The surface this minibinder covers is a stretch of β-sheet and a neighboring helix, rimmed by loops, on a DUF1795 domain-containing protein from Burkholderiales. The binder has 65 residues, with three strands and a helix.

Target sequence: MRKKLYTSLAATIVATALALPAAADAADLDTACFSIHLPDKWSASPDSIEVATNTDGLDAVVTCVRLKGSPEPKDQRDELMQQRLDNEAQYLGNYGRDHDMSVVQPPKRRKIGRFESLMFSVWQRRDGSRFMRYSFLHERAALVAEISYRPSQQAVVDRFVRDSLDRVRWKPHANWDAAY

Starting binder: MRKLFLSIFIEAEDLEKELEEARELGLRKGKSIVKALKLKNAEITVEATEVNGQIFIAVEIESDN

Folding the sequences together gives this model.
Amino acid sequence: MRKKLYTSLAATIVATALALPAAADAADLDTACFSIHLPDKWSASPDSIEVATNTDGLDAVVTCVRLKGSPEPKDQRDELMQQRLDNEAQYLGNYGRDHDMSVVQPPKRRKIGRFESLMFSVWQRRDGSRFMRYSFLHERAALVAEISYRPSQQAVVDRFVRDSLDRVRWKPHANWDAAY
Amino acid sequence: MRKLFLSIFIEAEDLEKELEEARELGLRKGKSIVKALKLKNAEITVEATEVNGQIFIAVEIESDN
């Protein structure tokens, strides 16, 4: 009896949940294409490697999308990436208009490293709730993330972007063979 | 009540074929999210649209919890 309970408690510091994280000293959200570090109060969903939950009631969907087609020629990569991001911004603008959403942060390209870029935007629904959309394109894969939240939770979302999404660790190409 | 939105993009070489494949991908992602978050009475809406040769997949999920 105590051995069984001790084993559960020894593997879990938290008394509120008996579901054990994969590693007690590190929590990652580990997909086919990348991994991200989950900060304090965030944990991976036990039923999906693409969902993380926060003790304050936030959920983050962070998904890997494999892009079809040939890699961009190296000397055209920045221009082609900008065209993709312009198309994404156009799509999001059309979607927001069609769904009566207002923009809080218009889609904005951010550059991390010389050959990579990301798109970040924040939208507000009629009921006052927000969602943040984040995309990071790396070679033939994309990290796409969405968090729905209340404006009072903006600081929590901003920290997740800074400390987790911006610090994504991409896997070698062989791991990107997952079905599209 | 919870509302989630996820949009995914793909670059398409064959738009006619890939629009249907895109819708199927969005549905799989939506179902995975519903399972992971244990959503109750979830309705998944998937729409695939094209912008300048790229396909965008909107996945909207609405649930009781």

All structures and outcomes here are computed by a structural model, so they are plausible but untested by experiment.

Step 1. What happens with tryptophan in place of Ser7 and proline in place of Phe56? The first-strand serine hydrogen-bonds to target Arg133, and the third-strand phenylalanine rests against target Asn87, Glu88 and Tyr91.

Prediction: Modelled affinity hardly moves, and the starting design stays. Trp7 leaves Arg133 for Glu88 and Tyr91, while Pro56 keeps only Tyr91. The new ring may compensate for the lost one.

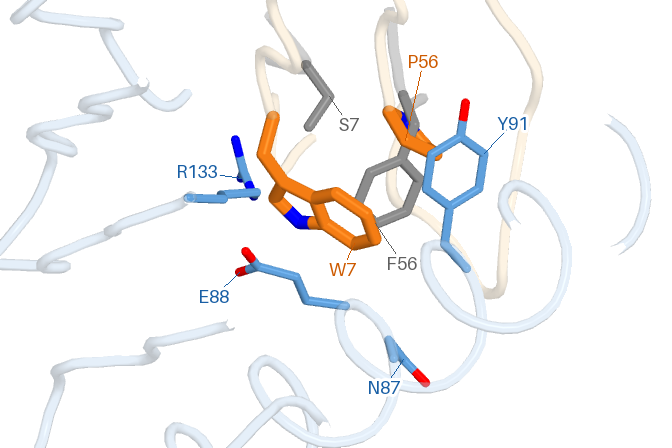
Tryptophan at 7 and proline at 56 near target Asn87, Glu88, Tyr91 and Arg133, with old side chains gray, new ones orange and target residues blue. Only one of the repeated predictions is pictured each time, with dashes for its possible hydrogen bonds; the text follows the consensus of the predictions, so the two can differ.

Step 2. The binder's second-strand Val51 lies against Asn87, Gln90 and Tyr91 on the target helix. How does isoleucine fare in its place?

Prediction: Computed affinity rises, and Ile51 is carried forward. It meets the same residues, so its extra carbon probably fills the space better.

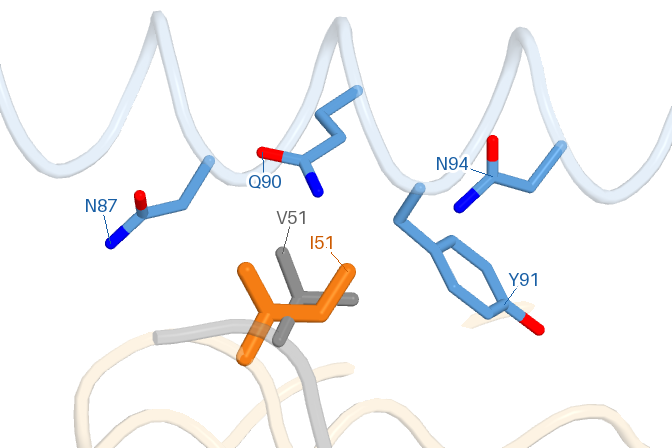
Isoleucine at 51 beside target Asn87, Gln90 and Tyr91.

Step 3. What about glutamine in place of Lys3 and aspartate in place of Phe9, both in the first strand? The lysine grazes target Arg125, and the phenylalanine contacts target Leu67, Leu137 and Ala142.

Prediction: The pair outperforms in silico, and both are kept. Gln3 hydrogen-bonds to Arg125, while Asp9 forms salt bridges with target Arg84 and Arg140 despite nearby target Glu72. Binder Phe5 takes over from Ser7 in backbone bonding to target Arg133. Better accommodation of the arginines may explain the gain, though neither substitution can be credited alone.

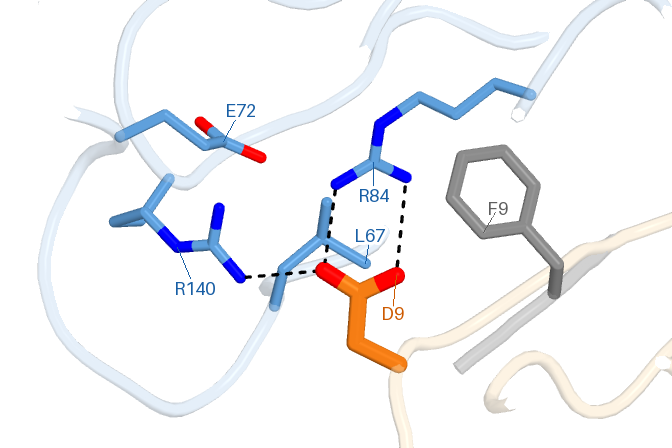
Aspartate at 9 among target Leu67, Glu72, Arg84 and Arg140.

Step 4. On the binder helix, Glu21 pairs with target Lys68, while Lys29 pairs with target Glu50 and hydrogen-bonds to target Thr63 and Cys64. What follows from glutamine in place of Glu21 and glutamate in place of Lys29?

Prediction: This variant is expected to bind more weakly. Both salt bridges disappear, and Glu29 sits near Glu50, where repulsion probably adds to the cost.

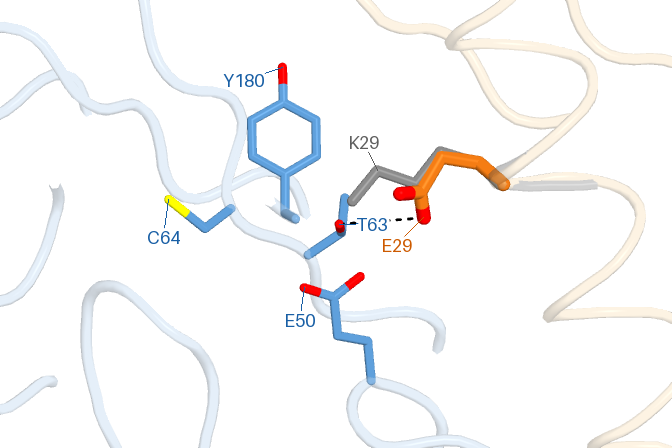
Glutamate at 29 with target Glu50, Thr63 and Cys64.

Step 5. How does arginine do in place of Gln3, which hydrogen-bonds to target Arg125?

Prediction: It underperforms in silico. Arg3 leans on target Tyr95 and hydrogen-bonds to it, but placing a positive charge beside Arg125 likely outweighs that gain.

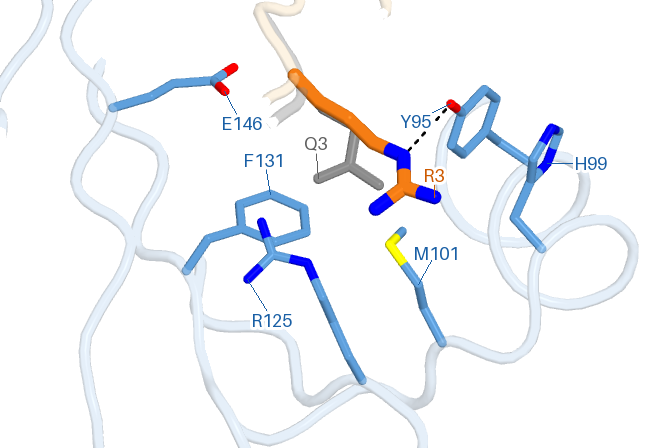
Arginine at 3 near target Tyr95 and Arg125.

Step 6. First-strand Leu6 nestles against target Val65 and Val144, and the binder's loop residue Lys38 pairs with target Asp47. What comes of threonine in place of Leu6 and tryptophan in place of Lys38?

Prediction: Modelled affinity falls sharply. Thr6 scarcely reaches the valines, and Trp38 offers Asp47 a hydrogen bond instead of a salt bridge. Lost hydrophobic contact and lost charge pairing could both contribute.

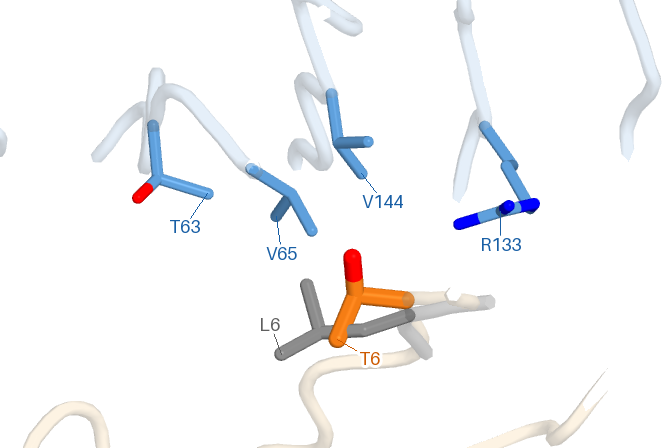
Threonine at 6 with target Val65, Arg133 and Val144.

Step 7. What is the effect of tryptophan in place of Glu21, the helix residue paired with target Lys68?

Prediction: The design underperforms badly in silico. It cannot be placed reliably on the target, so blaming the missing salt bridge or the added bulk is conjecture.

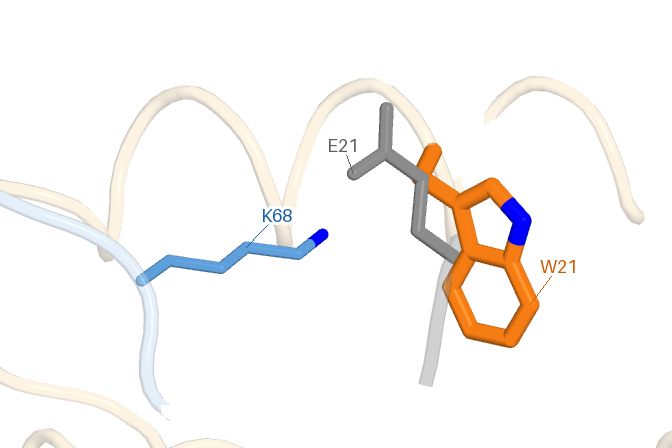
Tryptophan at 21 with target Lys68.

Step 8. Second-strand Glu47 has no lasting contact with the target. What does glutamine do in its place?

Prediction: Computed affinity is about level, and the substitution is not kept. Gln47 finds no steady partner either, which suggests this charge matters little.

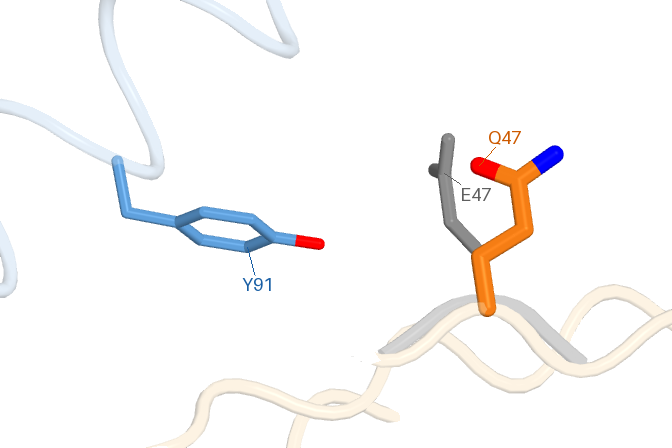
Glutamine at 47 with target Tyr91.

Step 9. What results from phenylalanine in place of Gln3 and isoleucine in place of Gln54? Gln3 hydrogen-bonds to target Arg125, while third-strand Gln54 touches target Arg84 and hydrogen-bonds to target Asn87.

Prediction: Weaker binding is expected. Phe3 settles among target Tyr95, Met101, Arg125 and Phe131, and Ile54 still touches Arg84. However, both glutamine hydrogen bonds go, as does binder Asp9's bridge to target Arg140. The new contacts apparently cannot repay these losses.

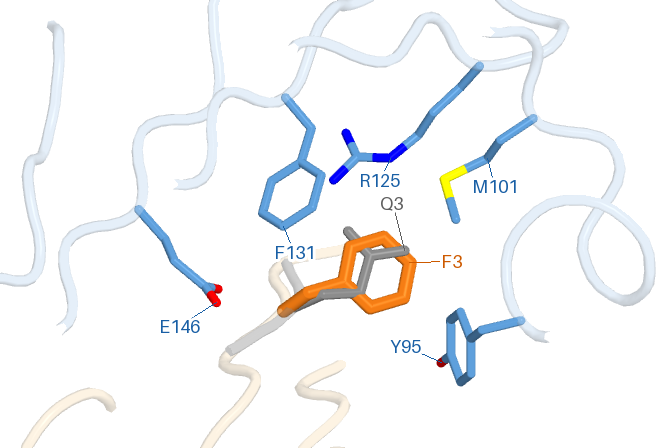
Phenylalanine at 3 among target Tyr95, Met101, Arg125 and Phe131.

Step 10. How does isoleucine fare in place of Glu47, which lacks a steady target partner?

Prediction: There is little change in modelled affinity, so Glu47 stays. Ile47 also remains unengaged, presumably leaving its hydrophobic surface nothing to cover.

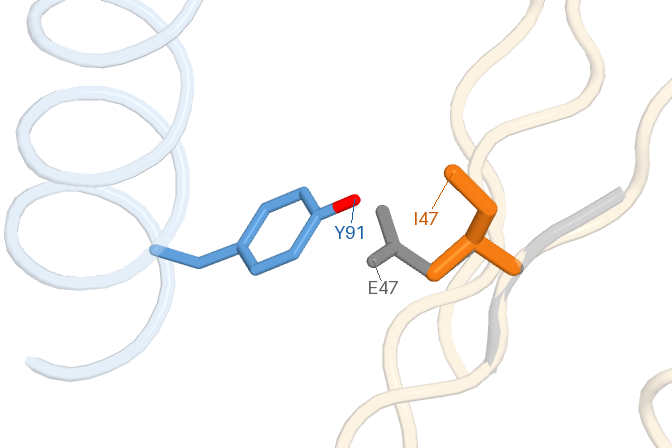
Isoleucine at 47 with target Tyr91.

Step 11. First-strand Phe5 sits among target Tyr91, Leu92, Tyr95, Phe131, Arg133 and Glu146, with backbone hydrogen bonds to the last two. What happens with glutamate in its place?

Prediction: Computed affinity falls. Glu5 holds no stable contact, and binder Leu4, Ile8 and Asp9 lose contacts too. This largely aromatic pocket probably suits a ring better than a carboxylate, which is costly to remove from water.

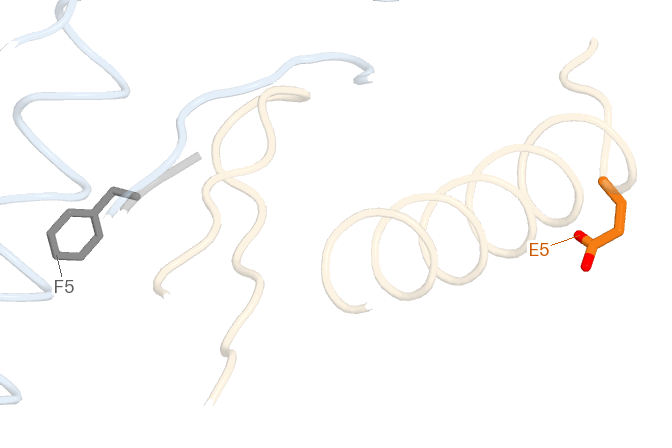
Glutamate at 5, with no target residue close enough to draw.

Step 12. What about valine in place of Met1 and tyrosine in place of Leu37? The terminal methionine brushes target Tyr95 and Arg125, and the helix leucine rests on the target's Val51 and Asp59.

Prediction: The pair underperforms by a wide margin in silico. No dependable bound arrangement emerges, so contacts cannot explain the result. Tyrosine might crowd the site, but its effect is not isolated.

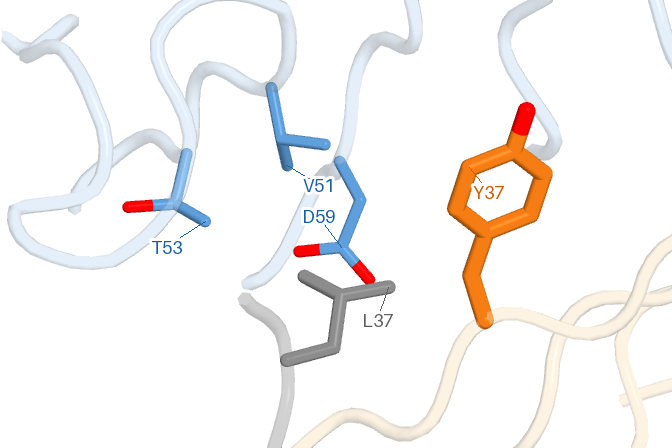
Tyrosine at 37, overlaid on the earlier pose, with target Val51, Thr53 and Asp59.

Step 13. Binder Glu11, in a loop, lies against target Lys68. How does serine do in its place?

Prediction: The variant is predicted to bind more weakly. Ser11 still touches Lys68, but binder Leu4 and Ala58 lose touch with target Val61 and Tyr95, respectively. The local contacts offer no clear explanation.

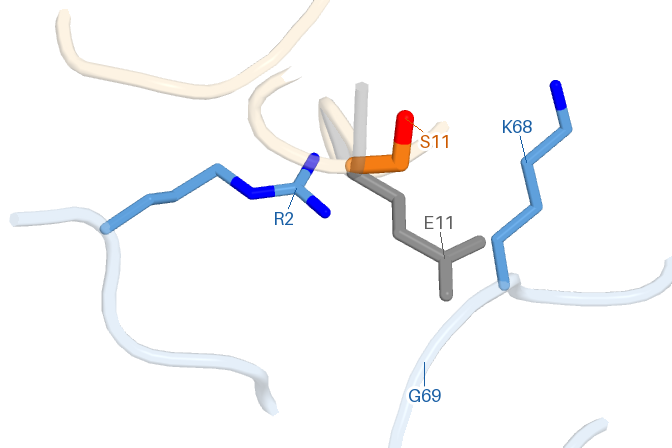
Serine at 11 near target Lys68 and Gly69.

Step 14. What follows from glutamate in place of Met1, which skims target Tyr95 and Arg125, and lysine in place of Gln3, which hydrogen-bonds to that arginine?

Prediction: Modelled affinity falls steeply. Neither new residue holds on to the target, the binder shifts, and its Leu4, Phe5 and Leu6 all lose contacts. Repulsion between Lys3 and target Arg125 may contribute, although the starting design also has this lysine.

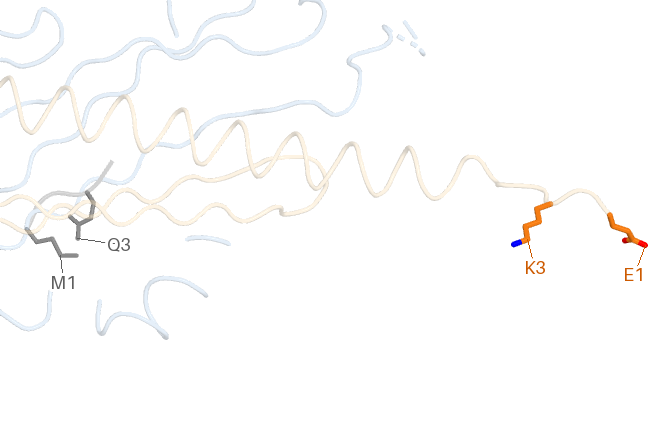
Glutamate at 1 and lysine at 3, with no target residue close enough to draw.

Step 15. What comes of isoleucine in place of Gln3 and glutamine in place of Ile51? The old residues respectively hydrogen-bond to target Arg125 and cover target Asn87, Gln90 and Tyr91.

Prediction: In silico, the pair roughly ties with the best design so far and is not adopted. Ile3 makes only glancing contacts, while Gln51 hydrogen-bonds to Asn87 and still meets Gln90 and Tyr91. A gain and a loss may cancel, or both substitutions may be neutral.

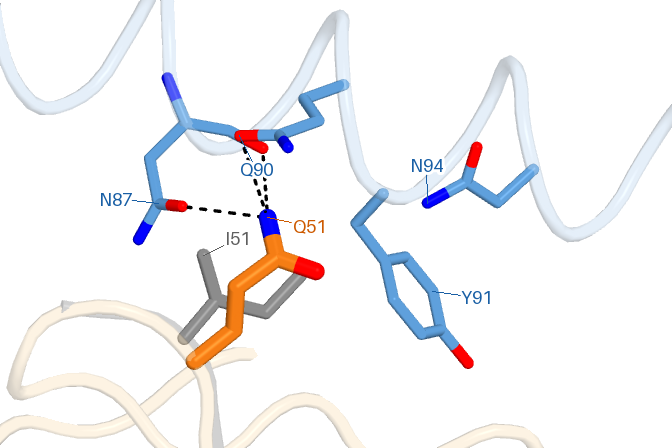
Glutamine at 51 beside target Asn87, Gln90 and Tyr91.

Step 16. How does tyrosine fare in place of Glu11, the loop residue against target Lys68?

Prediction: Expected affinity stays much the same, and Glu11 remains. Tyr11 touches target Lys68 and Gly69. Taken with the serine result, this suggests reach matters more here than charge.

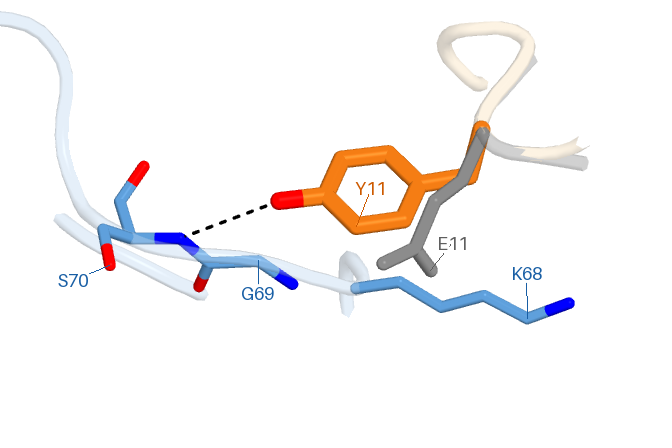
Tyrosine at 11 near target Lys68, Gly69 and Ser70.

Step 17. What does lysine do in place of Glu47, which has no persistent target contact?

Prediction: Computed affinity is essentially unchanged, so the best design so far stands. Lys47 only grazes target His99, probably too lightly to matter.

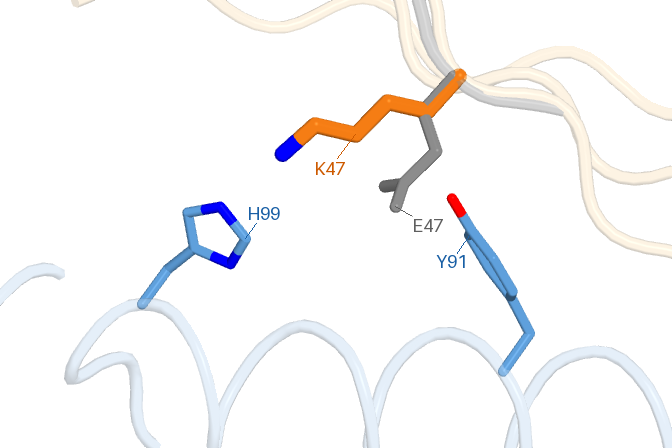
Lysine at 47 with target Tyr91 and His99.

The best design overall comes from step 3. It carries Gln3, Asp9 and Ile51, and is predicted to bind far more tightly than the start, with a confidently modelled interface.

Final binder: MRQLFLSIDIEAEDLEKELEEARELGLRKGKSIVKALKLKNAEITVEATEINGQIFIAVEIESDN

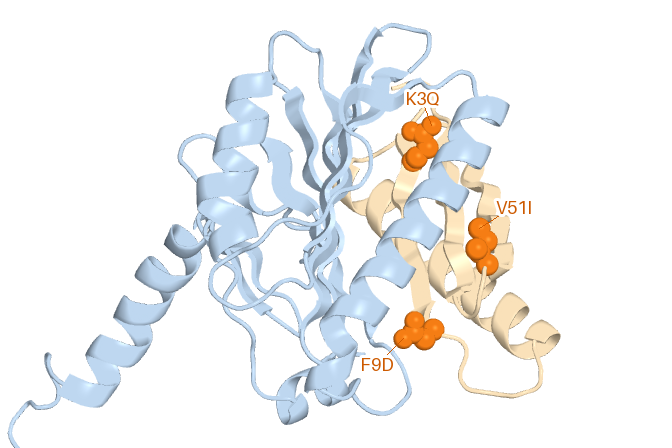
The final complex, with the target pale blue, the binder pale orange and side chains that differ from the start as orange spheres.

The predictions favor a first strand with a hydrophobic middle and polar ends: an aromatic ring at binder position 5, leucine at 6, an acid at 9 facing target Arg84 and Arg140, and a neutral residue such as glutamine at 3. Against the target helix, they prefer isoleucine to valine at 51, with glutamine a possible alternative, and retain binder Gln54 and Phe56. They also favor keeping binder Glu21, Lys29 and Lys38 opposite target Lys68, Glu50 and Asp47, though much of the evidence for these positions comes from paired substitutions.

Binder position 11 appears to need a long side chain, while 47 tolerates every replacement tried. In the model, the things to avoid are a positive charge at 3, an acid at 5, serine at 11 and tryptophan at 21, along with, less certainly, a shorter side chain at 6, an acid at 29 and bulky rings at 37 or 38.